Fitting a nanobody to a bacterial death domain-containing protein

A glutamate on a helix sits in the middle of this site, with more glutamates and a leucine nearby and a histidine on another helix. The target is a bacterial death domain-containing protein, possibly just one domain of it, and the binder is a nanobody. Every structure and outcome here is a computed estimate, not a measurement.

Target sequence: MPAVVVANEWVETARLFGDPENVITDALRNYSIEQCQQRINQAVAQITGYKQQYHCDYKHFHRAIQIDESFLTQIEAQNPLWEEDTMEWEYWLEEQQVWLNRLGDILRR

Starting nanobody: EVQLLESGGGLVQAGDSLRLSCAASGRTFSDYLIGWFRQAPGKEREFVAAINWIIDITYYADSVKGRFTISRDNAKNTVYLQMNSLKPEDTAIYYCAAQELAKRGRYSNPRAYAYWGQGTQVTVSS

In silico complex, binder last:
């Protein structure tokens, strides 16, 4: 079982607000929630940019590229780097889901 | 590392359905793109279908589109390949494969996949 040493001045600071073990645990929980939310927000911002650029969500875009020839022709003309955008769009969707899952795990603790 | 175990192969008649399973052990599939490939005797291994597990995005070879469906079961950490309207040309050894999303190549390229199952035989008689 790993242990982390907390400096005495921080233990005493925590004591001002309650039982130090509970205060420290709650502080770490809150910090972890905030860190997850920041990463989710970053991913959402990137995803929103691609939705605006391509005028649809990724599931619709992914299907349309495969089955709608006129849509693909328009995309190739307007967005010649669309394949690179596809990889980045998938990356941010993956990041969003990873951090949502981690946040969910923390919230259930 | 992730270990893959296929099951569900067998001998069926043309027009029949069959469901293949690929169970992961060692690691969960959440960091992976999982694919099905097949190899008929004397032919190169060819792409059938793939799924980006965590965002649930699926890809299909043109030859199976509309007949085959790839899906996932999070609780069982398992990928399925539902094969409907089977034809004799679908006869092959079917392989489950995985590639890490962080190092991913093209979903249809077998060389992009680092992890492979042992394969399961599907035989479709006319």
């Amino acid at each position: 079982m790993p242990a982390v040493v907390v400096a005495n001045e921080w233990v005493e600071t925590a004591r001002l607000f309650g039982d130090p073990e509970n205060v420290i645990t709650d502080a770490l929980r809150n910090y972890s929630i905030e860190q997850c939310q920041q990463r989710i927000n970053q991913a959402v911002a990137q995803i929103t940019g691609y939705k605006q650029q391509y005028h649809c969500d990724y599931k619709h875009f992914h299907r349309a590229i495969q089955i709608d020839e006129s849509f693909l022709t328009q995309i190739e003309a307007q967005n010649p780097l669309w394949e690179e955008d596809t990889m980045e769009w998938e990356y941010w969707l993956e990041e969003q889901q990873v951090w949502l899952n981690r946040l969910g795990d923390i919230l259930r603790r | 590392e992730v270990q893959l175990l296929e099951s569900g192969g067998g001998l069926v008649q043309a027009g029949d359905s069959l469901r293949l399973s690929c169970a992961a052990s060692g690691r969960t599939f959440s960091d992976y793109l999982i694919g099905w490939f097949r190899q008929a005797p004397g032919k190169e291994r060819e792409f059938v279908a793939a799924i980006n597990w965590i965002i649930d995005i699926t890809y299909y070879a043109d030859s199976v589109k509309g007949r085959f469906t790839i899906s996932r079961d999070n609780a069982k950490n398992t990928v399925y390949l539902q094969m409907n309207s089977l034809k004799p040309e679908d006869t092959a050894i079917y392989y489950c494969a995985a590639q890490e999303l962080a190092k991913r190549g093209r979903y249809s390229n077998p060389r992009a996949y680092a992890y492979w199952g042992q394969g399961t035989q599907v035989t479709v008689s006319s």

Numbering runs sequentially along each chain, without an antibody scheme. The central glutamate is the target's Glu94, which starts out touching the binder's Asn52, Ile54 and Ile55 in the CDR2 loop, and Leu101 and Arg104 in CDR3. Every change is made to the binder and judged against the reference, the best design so far.

What happens if isoleucine 54 goes to serine, aspartate 56 to glycine, tyrosine 59 to glutamate and arginine 104 to tyrosine? Result: the design falls far behind in the prediction, with no reliable pose. In the reference, Ile54 rests against the target's Glu94, Gln97 and Val98, Tyr59 hydrogen bonds to Glu90, and Arg104 forms salt bridges with Glu90 and Glu94. Losing a positive charge and adding a negative one plausibly suits this acidic patch poorly, but no single change can be blamed.

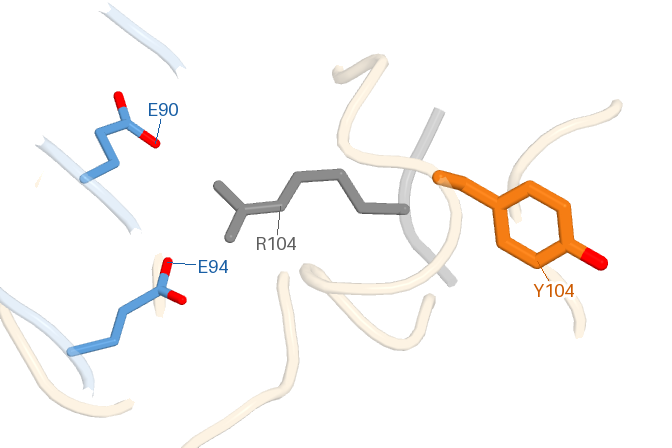
Arginine 104 to tyrosine, overlaid on the earlier pose near Glu90 and Glu94, with the old side chain gray, the new one orange and target residues blue. In every panel, a dashed line is a polar contact in that particular model; the text counts only contacts that most of the models share.

How about aspartate 31 to leucine, in CDR1? Result: it outperforms in silico and becomes the reference. Neither residue holds a steady contact with the target, so the effect looks indirect. The neighboring Tyr32 gains packing and a hydrogen bond with Glu94, and Tyr59 settles against Glu90, while Ile54 loses Val98 and Arg104 loses Glu90. Removing a negative charge may ease the approach to an acidic surface.

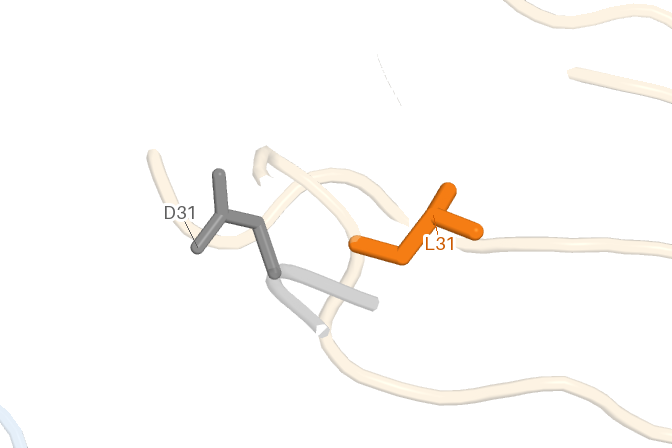
Aspartate 31 to leucine, with the old binder overlaid on the new pose and no target residue near enough to draw.

What does aspartate 56 to serine do? Result: it is predicted to be very harmful, leaving no trustworthy pose. Asp56 only grazes the target's Lys59, so the contacts do not explain a drop this large. The aspartate may help shape CDR2 or offer a loose attraction to the lysine.

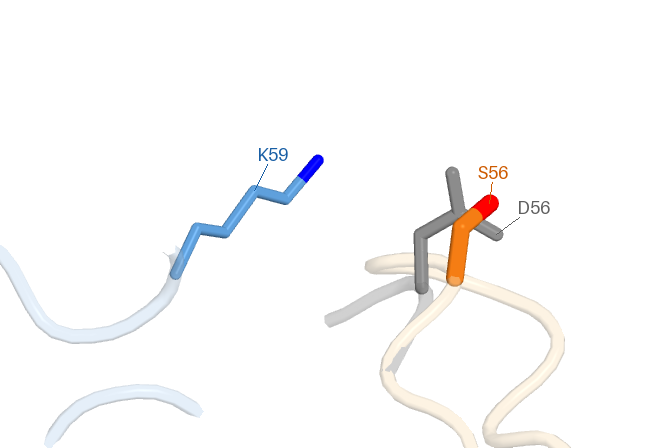
Aspartate 56 to serine, overlaid on the earlier pose beside Lys59.

And isoleucine 54 to alanine? Result: the change is predicted to be harmless, and the reference stays. Alanine keeps the contact with Gln97 but not Glu94, and Tyr32 and Ile55 also let go of Glu94. Meanwhile Leu31 moves against the target's Gln97, Val98 and Asn101, which may make up the difference.

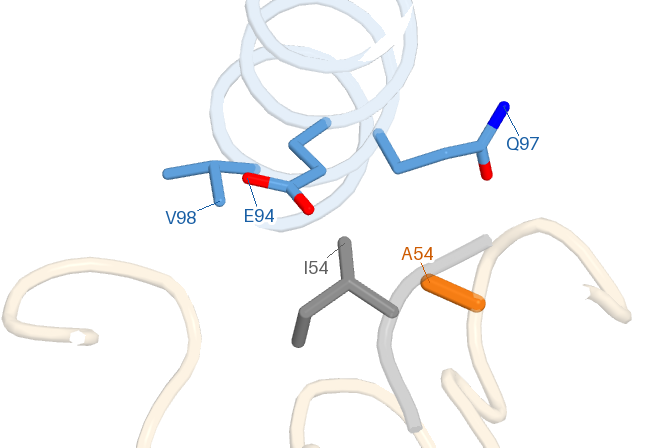
Isoleucine 54 to alanine, with Glu94, Gln97 and Val98.

What comes of asparagine 52 to arginine? Result: the design underperforms badly in silico and finds no convincing placement. Asn52 hydrogen bonds to Glu94, and arginine would seem a natural partner for that acid. The likely trouble is size, since a long side chain may not fit where a short amide does.

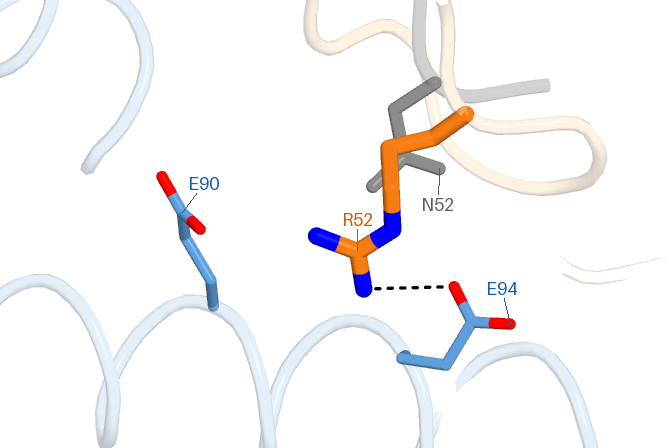
Asparagine 52 to arginine, with Glu90 and Glu94.

How does tyrosine 59 to arginine fare? Result: it is predicted to bind more weakly. Tyr59 lies against the target's His62 and Glu90 and hydrogen bonds to the latter. Arginine still touches His62 and makes a salt bridge with Glu90, but no longer packs against it. A flat ring with a hydroxyl seems to serve this spot better than a flexible charge.

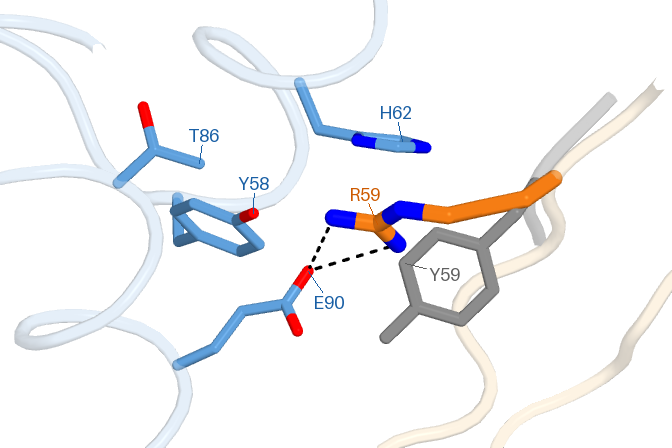
Tyrosine 59 to arginine, with Tyr58, His62, Thr86 and Glu90.

What about isoleucine 55 to lysine? Result: it comes out far behind in the prediction, without a dependable pose. Ile55 nestles among the target's Glu90, Leu93 and Glu94. Despite the acids, this spot probably calls for a nonpolar group to cover the leucine and the carbon stems of the glutamates.

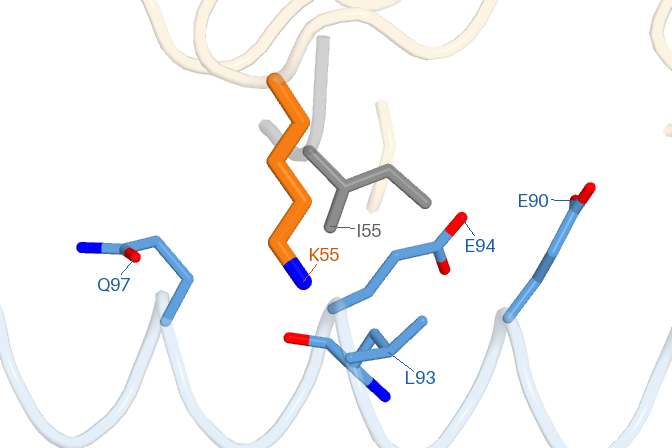
Isoleucine 55 to lysine, overlaid on the earlier pose among Glu90, Leu93, Glu94 and Gln97.

What follows from isoleucine 54 to valine, isoleucine 57 to valine, threonine 58 to aspartate and arginine 104 to threonine? Result: together they are predicted to diminish binding sharply. Both valines keep their predecessors' contacts, position 58 keeps its backbone hydrogen bond to His62, and Asp56 gains a salt bridge with Lys59. Threonine, however, gives up the salt bridges that Arg104 makes in this reference with Glu94 and Glu95. That loss is the leading suspect, though no design isolates it.

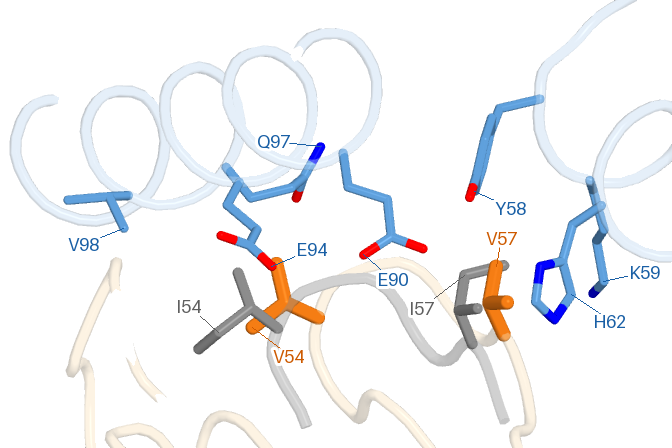
Isoleucines 54 and 57 to valine, with Tyr58, His62, Glu94 and Gln97 among the target residues shown.

What does isoleucine 55 to serine bring? Result: predicted binding is much weaker, and the pose becomes uncertain. Serine is probably too small and polar to replace the packing against Glu90, Leu93 and Glu94. Taken with the lysine, this suggests that position 55 needs nonpolar bulk.

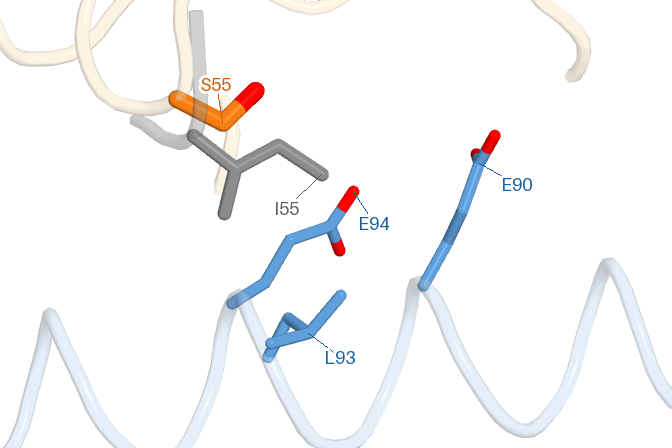
Isoleucine 55 to serine, overlaid on the earlier pose by Glu90, Leu93 and Glu94.

How does isoleucine 57 to aspartate turn out? Result: it underperforms by a wide margin in silico, with no credible pose. Ile57 leans on the rings of the target's Tyr58 and His62. A short, charged side chain would cover them poorly and be costly to shield from water.

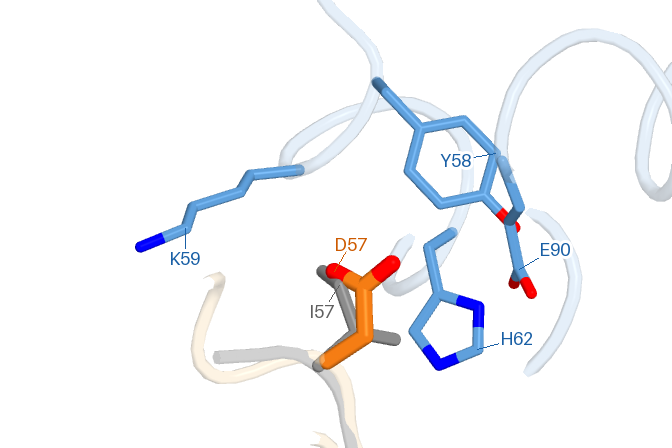
Isoleucine 57 to aspartate, overlaid on the earlier pose near Tyr58, Lys59, His62 and Glu90.

What happens with tyrosine 32 to arginine? Result: it is predicted to boost binding and is carried forward alongside Leu31. Tyr32 packs against Glu94 and hydrogen bonds to it. Arginine preserves the packing and forms salt bridges with both Glu90 and Glu94, although the binder's Leu101 loses touch with Val98. From CDR1, a long positive side chain apparently has room to reach both acids.

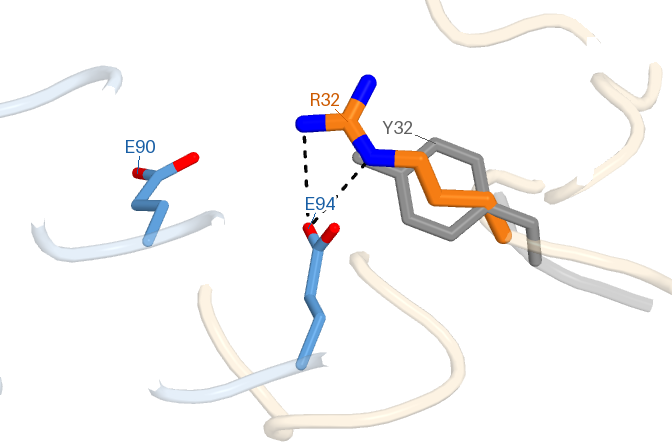
Tyrosine 32 to arginine, with Glu90 and Glu94.

What if arginine 32 goes back to tyrosine, with asparagine 52 to serine, aspartate 56 to tyrosine and isoleucine 57 to valine? Result: the combination is predicted to be very harmful, and no pose can be trusted. It removes the Arg32 salt bridges and alters both the Glu94 partner at 52 and the packing at 57 against Tyr58, Lys59 and His62. It also replaces Asp56, already seen to be sensitive. The share of each change is unknown.

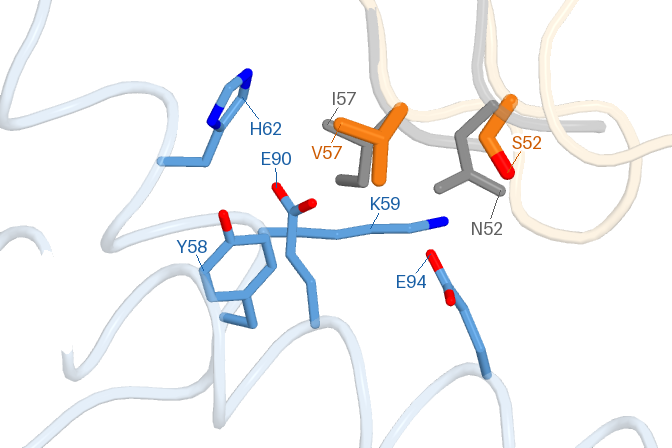
Isoleucine 57 to valine and asparagine 52 to serine, overlaid on the earlier pose near Tyr58, Lys59, His62, Glu90 and Glu94.

How about threonine 58 to glutamate? Result: the prediction is about level, and the change is not kept. This binder position hydrogen bonds to His62 through its backbone, which glutamate does equally well, so the side chain seems to matter little.

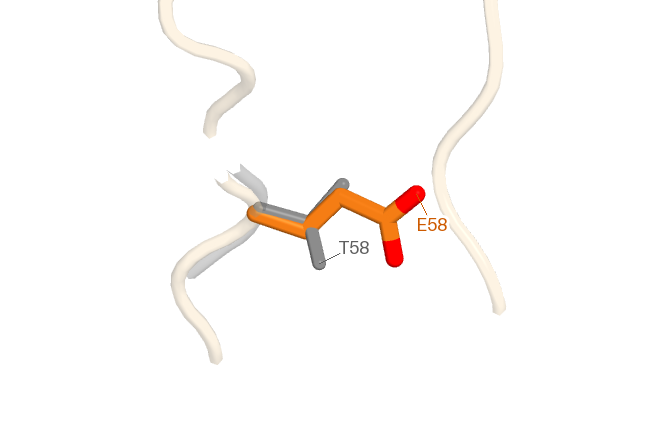
Threonine 58 to glutamate, with no target residue in drawing range.

And lysine 103 to histidine? Result: predicted binding is essentially unchanged, so the reference stands. Although this CDR3 position is next to Arg104, neither residue there makes lasting contact with the target.

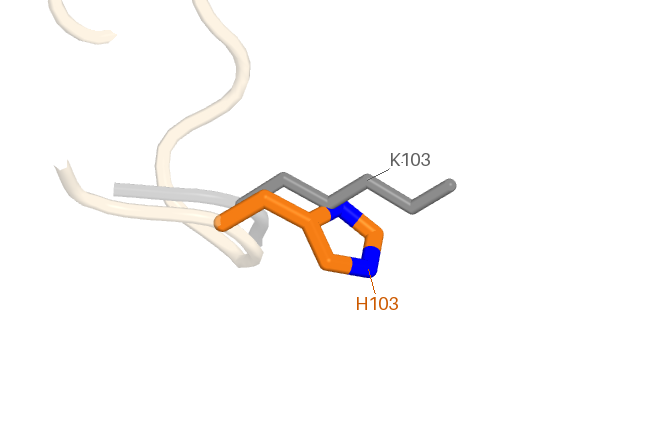
Lysine 103 to histidine, with no target residue close enough to show.

What comes of isoleucine 34 to valine, tryptophan 53 to valine, threonine 58 to glutamate and arginine 111 to glutamate? Result: the design comes out ahead in the prediction, and all four changes enter the reference. Positions 34, 53 and 111 have no steady hold on the target before or after, and position 58 keeps its backbone bond to His62. The contacts do not explain the gain. Glu58 alone was neutral, so the other changes or the combination may subtly affect how the loops sit.

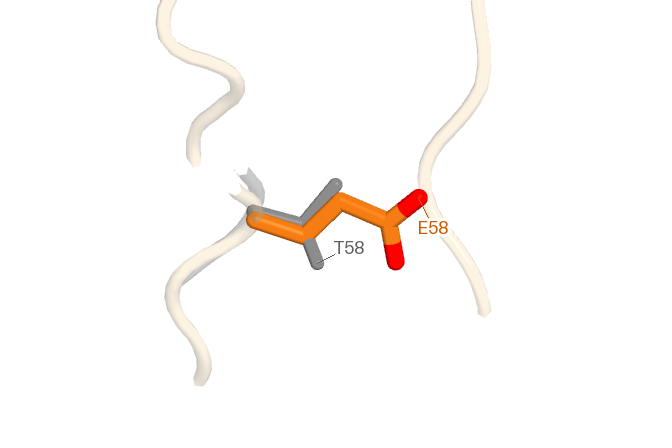
Threonine 58 to glutamate within the combined design, with no target residue near enough to draw.

What does asparagine 52 to glycine do? Result: it is predicted to diminish binding. The hydrogen bond to Glu94 disappears, Ile57 loses Lys59, and Arg104 loses Glu95. Ile54 now reaches Val98, Leu101 reaches Glu94, and the binder's Arg106 pairs with Glu83, but these apparently fail to compensate. With both glycine and arginine behind, position 52 seems to suit a compact hydrogen bond donor.

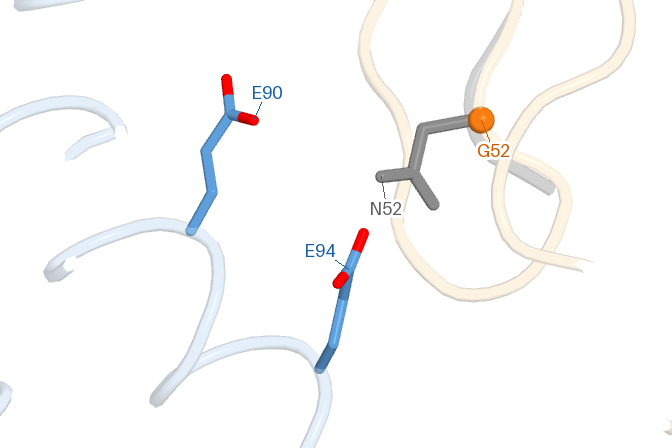
Asparagine 52 to glycine, with Glu90 and Glu94.

The best design overall carries Leu31, Arg32, Val34, Val53, Glu58 and Glu111. It comes out far ahead of the start in the prediction, with a confidently modelled interface.

Final nanobody: EVQLLESGGGLVQAGDSLRLSCAASGRTFSLRLVGWFRQAPGKEREFVAAINVIIDIEYYADSVKGRFTISRDNAKNTVYLQMNSLKPEDTAIYYCAAQELAKRGRYSNPEAYAYWGQGTQVTVSS

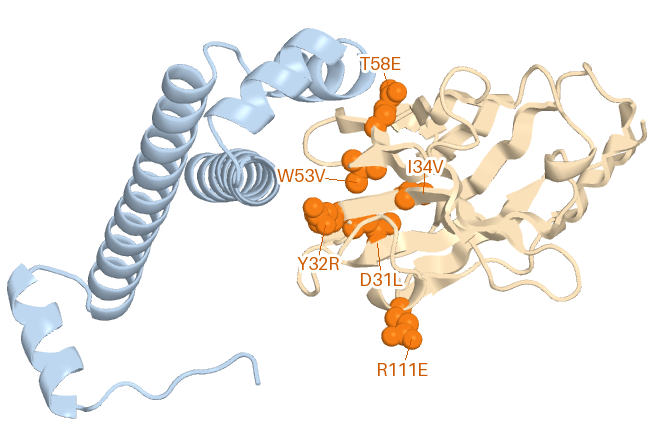
The final complex, with the target pale blue, the binder pale orange and side chains that differ from the start as orange spheres.

For this target, the predictions favor a binder that surrounds Glu94 with well-placed partners: arginine at 32 spanning Glu90 and Glu94, a compact asparagine at 52, and probably arginine at 104 bridging Glu94 and Glu95 while resting on Tyr91. They favor nonpolar bulk at 55 over Leu93 and at 57 against Tyr58 and His62, with tyrosine at 59 meeting His62 and Glu90. Leucine is preferred to aspartate at 31, and Asp56 is best kept despite its faint contact. Positions 54, 58 and 103 look more forgiving. The changes to avoid are polar or charged replacements at 55 and 57, a very long or absent side chain at 52, and positive charge added simply because an acid is near, which is predicted to be harmful at 52, 55 and 59.